# Nanobody designs against a Kitasatospora DUF2267 protein

The target was a DUF2267 domain-containing protein from Kitasatospora, possibly a single domain of it.

Target sequence: MGVNTVDYPAFLASVRTAGGYEDNQGADQAVRTVLGVLGERLGAGSAENLAAQLPEPAAEYAVPEDDQQAAGWGIEEFLTRLADLGDTTVDEAAIDASAVLGTVAESIDGGELNAVLSRLPTGYADYFGHPELA

The site was largely helical, taking in target residues S14–G19, D91–E106 and D126–E132, with acidic and nonpolar side chains close together. The binder was a 122-residue nanobody, numbered sequentially rather than by an antibody scheme.

Starting sequence: QVQLVESGGGLVQAGGSLRLSCAASGRTRGVLNMGWFRQAPGKERDIVAAITLVFGRTYYADSVKGRFTISRDNAKNTVYLQMNSLKPEDTAVYYCNAGLLIFNSGSPLSSWGQGTQVTVSS

Folding the sequences together gives this model.
Amino acid sequence: MGVNTVDYPAFLASVRTAGGYEDNQGADQAVRTVLGVLGERLGAGSAENLAAQLPEPAAEYAVPEDDQQAAGWGIEEFLTRLADLGDTTVDEAAIDASAVLGTVAESIDGGELNAVLSRLPTGYADYFGHPELA
Amino acid sequence: QVQLVESGGGLVQAGGSLRLSCAASGRTRGVLNMGWFRQAPGKERDIVAAITLVFGRTYYADSVKGRFTISRDNAKNTVYLQMNSLKPEDTAVYYCNAGLLIFNSGSPLSSWGQGTQVTVSS
Repeated sequence: MGVNTVDYPAFLASVRTAGGYEDNQGADQAVRTVLGVLGERLGAGSAENLAAQLPEPAAEYAVPEDDQQAAGWGIEEFLTRLADLGDTTVDEAAIDASAVLGTVAESIDGGELNAVLSRLPTGYADYFGHPELA
Repeated sequence: QVQLVESGGGLVQAGGSLRLSCAASGRTRGVLNMGWFRQAPGKERDIVAAITLVFGRTYYADSVKGRFTISRDNAKNTVYLQMNSLKPEDTAVYYCNAGLLIFNSGSPLSSWGQGTQVTVSS
């Protein structure tokens, strides 16, 4: 259900609700920031596999601009990078991460979710709303 | 800051049923999940069940699967735990939790209720 059938307005509405954003612009900015940093964390190949199951423009946000190798960030560093990029606090970045990644987890098939999480260290699965998969 | 009020606990015979309620009020930004934990005397507080508030996906501890059902009423900001086929080992104080993450209740916006006692006699 959640793969290739979710359009971006529906994706964004779910993010907006989860994160408590006042408007679509704020929610869209959170999607762009979180997926951009996640794409850098995953590296180009893994990011492209994930993006194939996301609606545009979320798919485009998720793919790094160059052929970048995966980074090695744990969840704490990931959240710090989100906060820095978004010029926000780490607590606000955690809300953004949970809202966006939780929506991603509902939008892609379970096989792709497992593949993404297999490349990430402990702590990320909680933010996807699937702590059982860590 | 979110405030949580539990109700519905009590004494019940083994095999019986109880329904717990947890009503949330106040500021809810950063509250993406609600759930129930329980703590028996001398034991750690363990997760029982949780539900995601946007998508309604549920989690259950293995010990309660098939017997307990968590549900939500978003219009009332309330979650429920229907507990069927109760056993003496279910005896505990049950705590409502609301926060950012299902398992890591130490998130910055995590809040706990006061707890409600459930006692299952044999």

All structures, and all gains, losses and ties in binding, were computed rather than measured. Each design was built on and compared with the best so far, called the reference.

## 1. R29D

Following R29D, the complex showed greatly impaired predicted binding. In CDR1, R29 had formed a salt bridge with target E92, hydrogen-bonded to the G19 backbone and rested against I95. With aspartate, the binder could not be placed reliably. A short, negative side chain probably could not reach those partners and would be repelled by E92. R29 was kept.

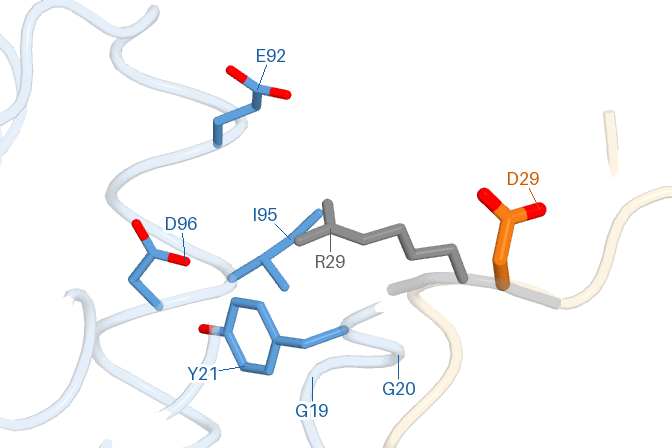
R29D near target G19, E92, I95 and D96, with the old side chain in gray, the new one in orange and target residues in blue. In every panel, a dashed line is a polar contact in that particular model; a bond that most other predictions lack is treated as absent in the text.

## 2. P108A

Following P108A, predicted binding to the target was essentially unaltered. This CDR3 proline had only grazed target D91, and alanine made no lasting contact, so there was probably little to lose. The backbone of binder I102 and F103 gained hydrogen bonds to target D126, without a net benefit. The starting design remained the reference.

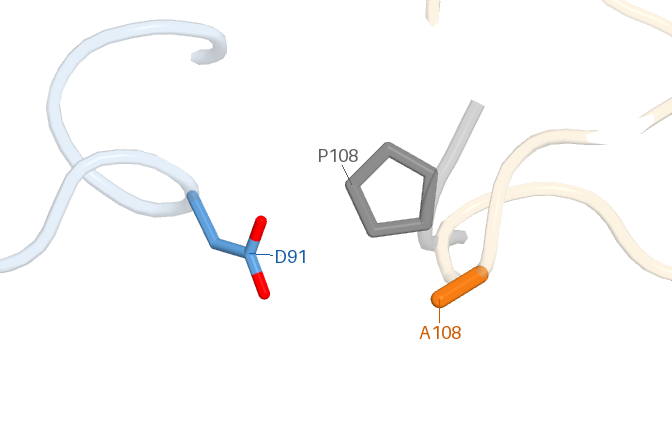
P108A beside target D91.

## 3. L32N

Predicted affinity following L32N turned out higher. In CDR1, leucine had lain against target A18 and S98, whereas asparagine hydrogen-bonded to S98. An amide plausibly suited the serine better than a hydrocarbon did. The backbone bonds from binder I102 and F103 to target D126 appeared again, though they had not been enough to improve design 2. This design became the reference.

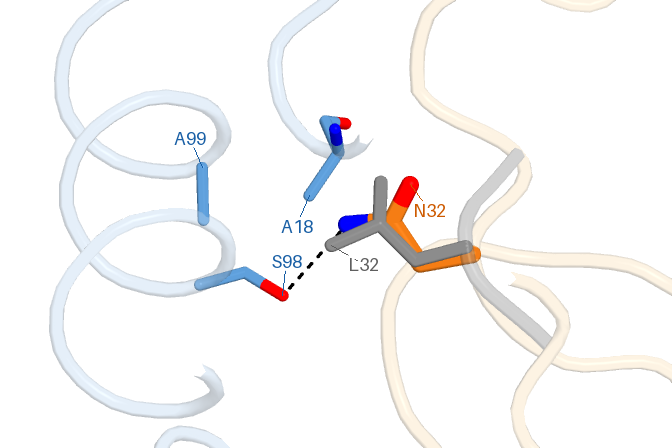
L32N with target A18, S98 and A99.

## 4. N32V

Introducing N32V gave looser binding in the model. Valine touched target A18 but could not hydrogen-bond to S98, and the CDR3 backbone bonds to target D126 also disappeared. Both leucine and valine had now trailed asparagine, suggesting that this position favored a polar partner for the serine. N32 stayed.

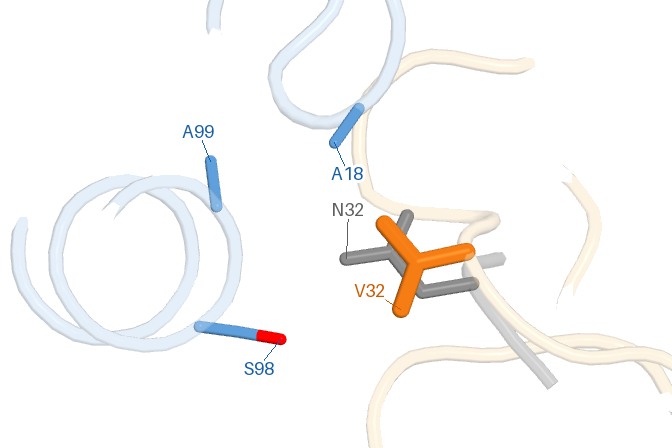
N32V with target A18, S98 and A99.

## 5. L100W

Within the binder, L100W sharply decreased the predicted affinity for the target. In CDR3, leucine had sat against target A94, I95 and S98. Tryptophan kept those neighbors and added a backbone hydrogen bond to S98, while binder R29 gained contact with target G20. These contacts did not explain the loss, although the large indole may have fitted poorly against the helix. L100 was retained.

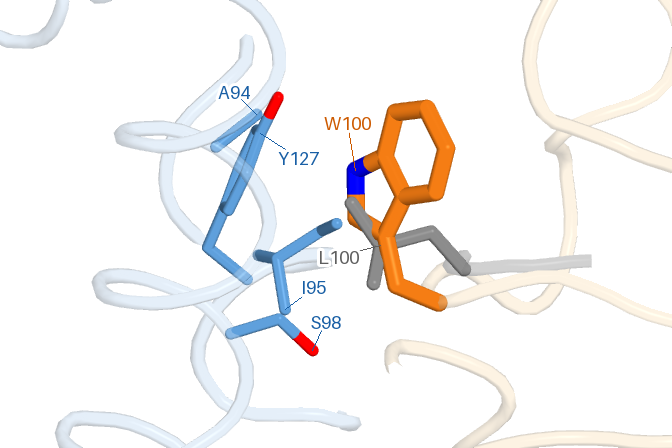
L100W among target A94, I95, S98 and Y127.

## 6. G30I

When G30I was modeled, the complex was strongly destabilized. The CDR1 glycine had only brushed target I95, yet isoleucine left the binder without a dependable placement. Glycine takes little room and allows backbone angles that branched residues disfavor, so the substitution may have crowded the interface or distorted the loop carrying R29. G30 was kept.

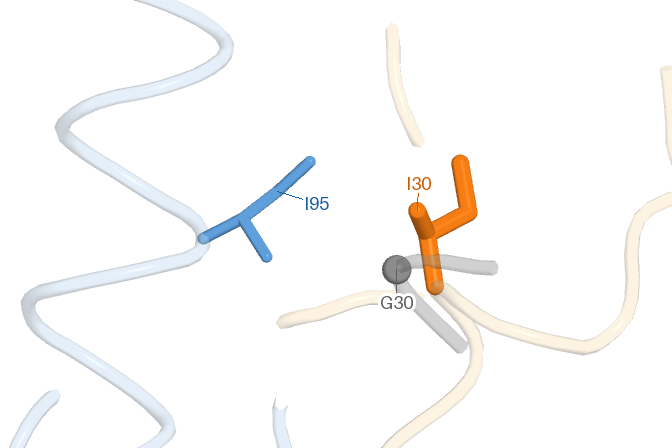
G30I next to target I95.

## 7. F103L

Following F103L, the complex showed improved predicted binding. At this CDR3 position, leucine preserved both the backbone hydrogen bond to target D126 and the contact with P131. Binder R29 lost its salt bridge to target E92, so the contacts offered no clear reason for the gain. The smaller, more flexible side chain may simply have settled better against the proline. F103L joined L32N in the reference.

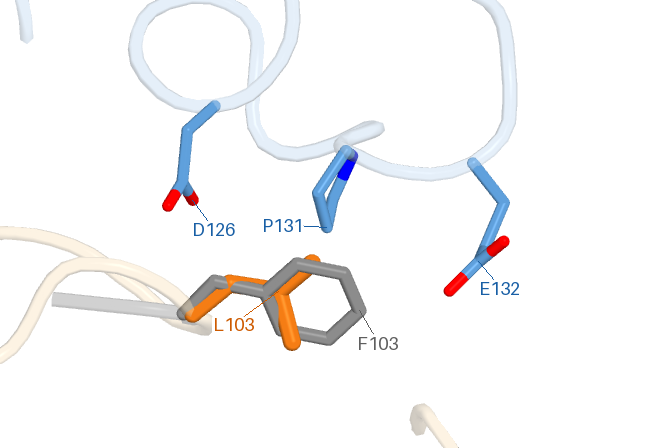
F103L with target D126, P131 and E132.

## 8. R57W

Following R57W, computed binding to the target was reduced. In CDR2, arginine had made a salt bridge with target E106, hydrogen-bonded to the G129 backbone and lain along G129 and H130. Tryptophan kept only contact with H130. Aromatic surface apparently could not make up for the lost charge and hydrogen bonding, and the reference stood.

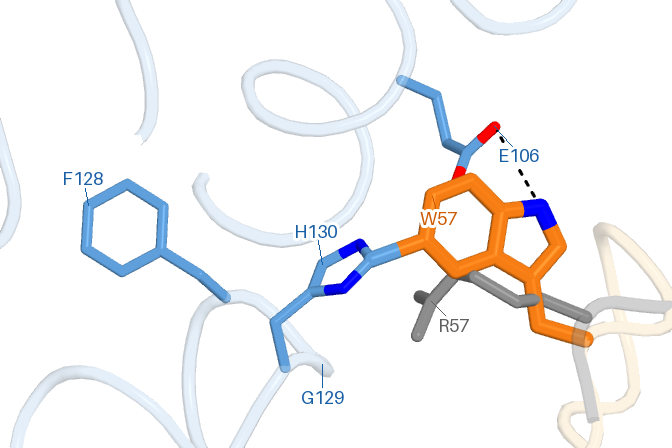
R57W with target E106, F128, G129 and H130.

## 9. R57Q

Predicted affinity following R57Q came out lower. Glutamine hydrogen-bonded to target E106 but gave up the salt bridge and the contacts with G129 and H130. Binder N32 also lost its bond to target S98, as did the I102 and L103 backbone to target D126. Together with design 8, this suggested that the position needed arginine's charge and reach to engage the helix and loop at once. R57 stayed.

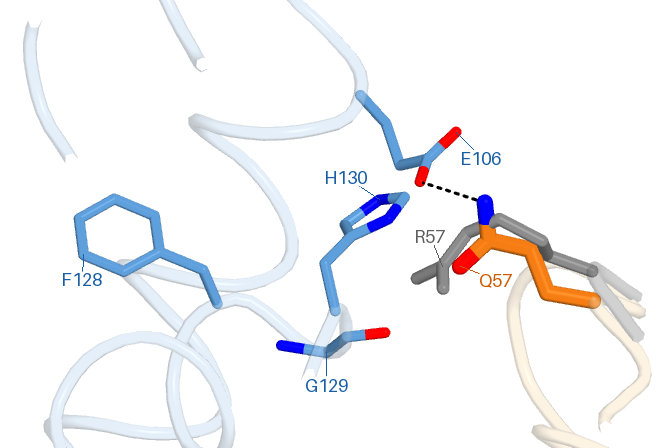
R57Q with target E106, F128, G129 and H130.

## 10. L101N

Introducing L101N led to much looser predicted binding. This CDR3 leucine had nestled against target D126 and Y127, and with asparagine no trustworthy binding arrangement emerged. The shorter, polar side chain probably removed a hydrophobic anchor on the tyrosine. L101 was retained.

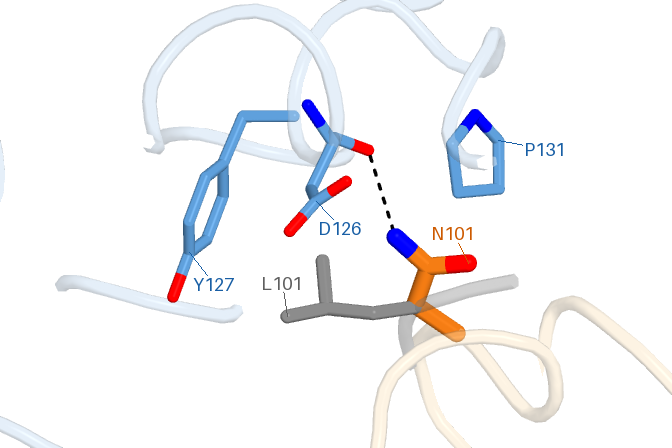
L101N near target D126, Y127 and P131.

## 11. L109F

The L109F substitution increased the binder's predicted affinity for the target. In CDR3, leucine had contacted only target I95, while phenylalanine reached D91 as well. The broader ring plausibly covered more of the helix face. Binder R29 also traded a salt bridge with target D96 for its earlier one with E92. L109F was carried into the reference.

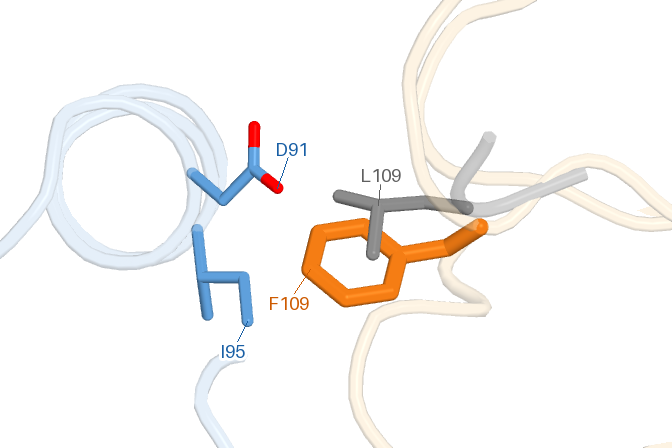
L109F against target D91 and I95.

## 12. V54A

When V54A was modeled, the complex was greatly destabilized. In CDR2, valine had spanned target T17 and A18, but alanine reached only A18. Binder I102 also lost contact with target G129. Removing the valine's branches probably left a gap in a closely fitted patch, and V54 was kept.

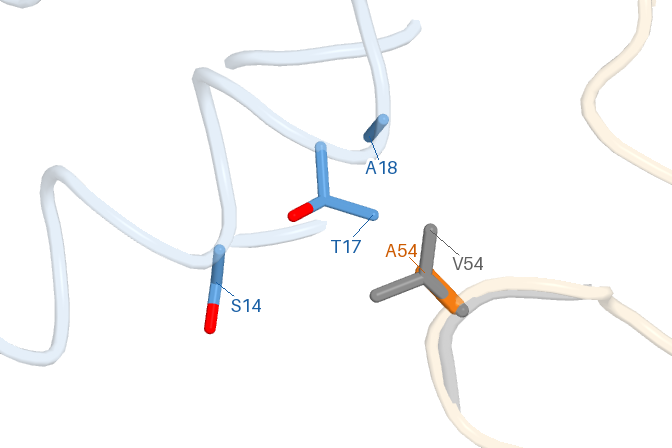
V54A with target S14, T17 and A18.

## 13. N32D/P108L

Following N32D/P108L, the complex showed impaired predicted binding. Aspartate kept the hydrogen bond to target S98. Leucine only skimmed target D91, where proline had lightly touched both D91 and A94. A negative charge may have been unwelcome on this acidic surface, or leucine may have disturbed CDR3, but neither substitution was tested alone. Neither was kept.

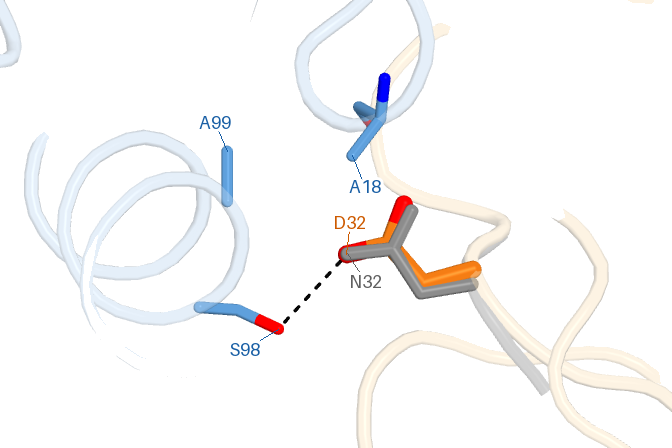
N32D with target A18, S98 and A99.

## 14. S110D

Following S110D, predicted binding was about the same. Neither serine nor aspartate made a persistent target contact from this CDR3 position, which probably explained why the added charge was tolerated. The reference did not change.

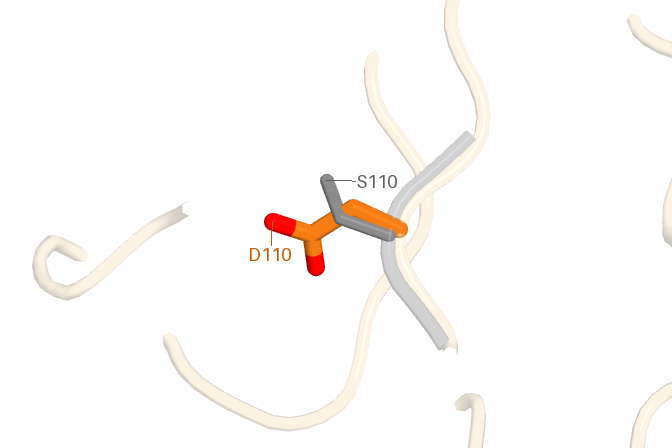
S110D, with no target residue close enough to be drawn.

## 15. S105T/S110D

Predicted affinity following S105T/S110D turned out higher. Neither CDR3 position held a stable target contact before or after, but binder P108 now rested against target D91, hinting at an indirect effect on loop shape. Since S110D alone had been neutral, S105T appeared to make the difference, though it was never tested without S110D. Both were carried forward.

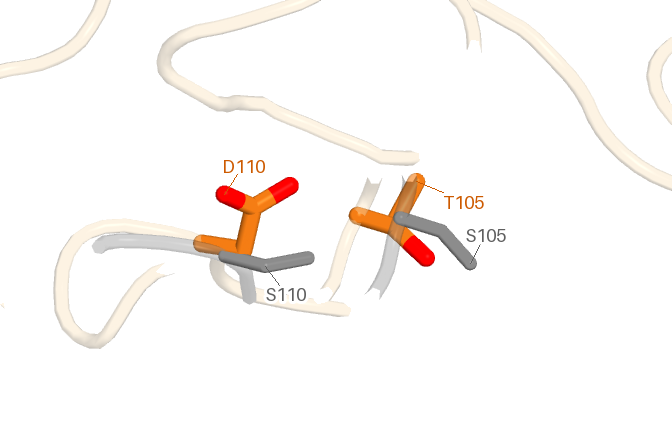
S105T/S110D, with no target residue close enough to be drawn.

## The resulting design

Design 15 was the best overall, carrying L32N/F103L/S105T/L109F/S110D. Its predicted binding was far better than that of the starting design, and its interface was modeled with confidence.

Final sequence: QVQLVESGGGLVQAGGSLRLSCAASGRTRGVNNMGWFRQAPGKERDIVAAITLVFGRTYYADSVKGRFTISRDNAKNTVYLQMNSLKPEDTAVYYCNAGLLILNTGSPFDSWGQGTQVTVSS

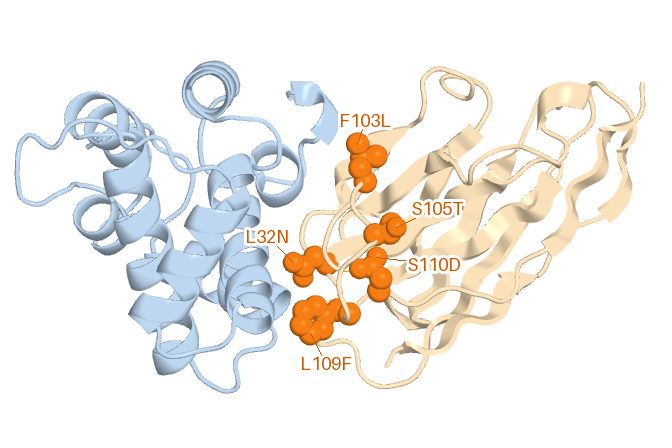
The whole final complex, with the target in pale blue, the binder in pale orange and side chains that differ from the start as orange spheres.

## What the predictions favored

The predictions favored arginines facing the target's acidic residues: binder R29 at target E92, and binder R57 at target E106 and E132. Position 32 did best with a neutral hydrogen-bonding side chain for target S98.

The nonpolar contacts favored closely matched sizes. Binder V54 covered target T17 and A18, while binder L100 and F109 lay along the helix bearing target I95. Binder L101 met target Y127, and binder L103 met target P131, with the backbone of binder residues 102–104 hydrogen-bonded to target D126. Away from direct contact, T105 with D110 was preferred.

The largest predicted losses came from reversing the charge at binder position 29, adding bulk at 30 or 100, shrinking 54 or making 101 polar. Replacing R57 with a neutral residue or N32 with a nonpolar one was also disfavored.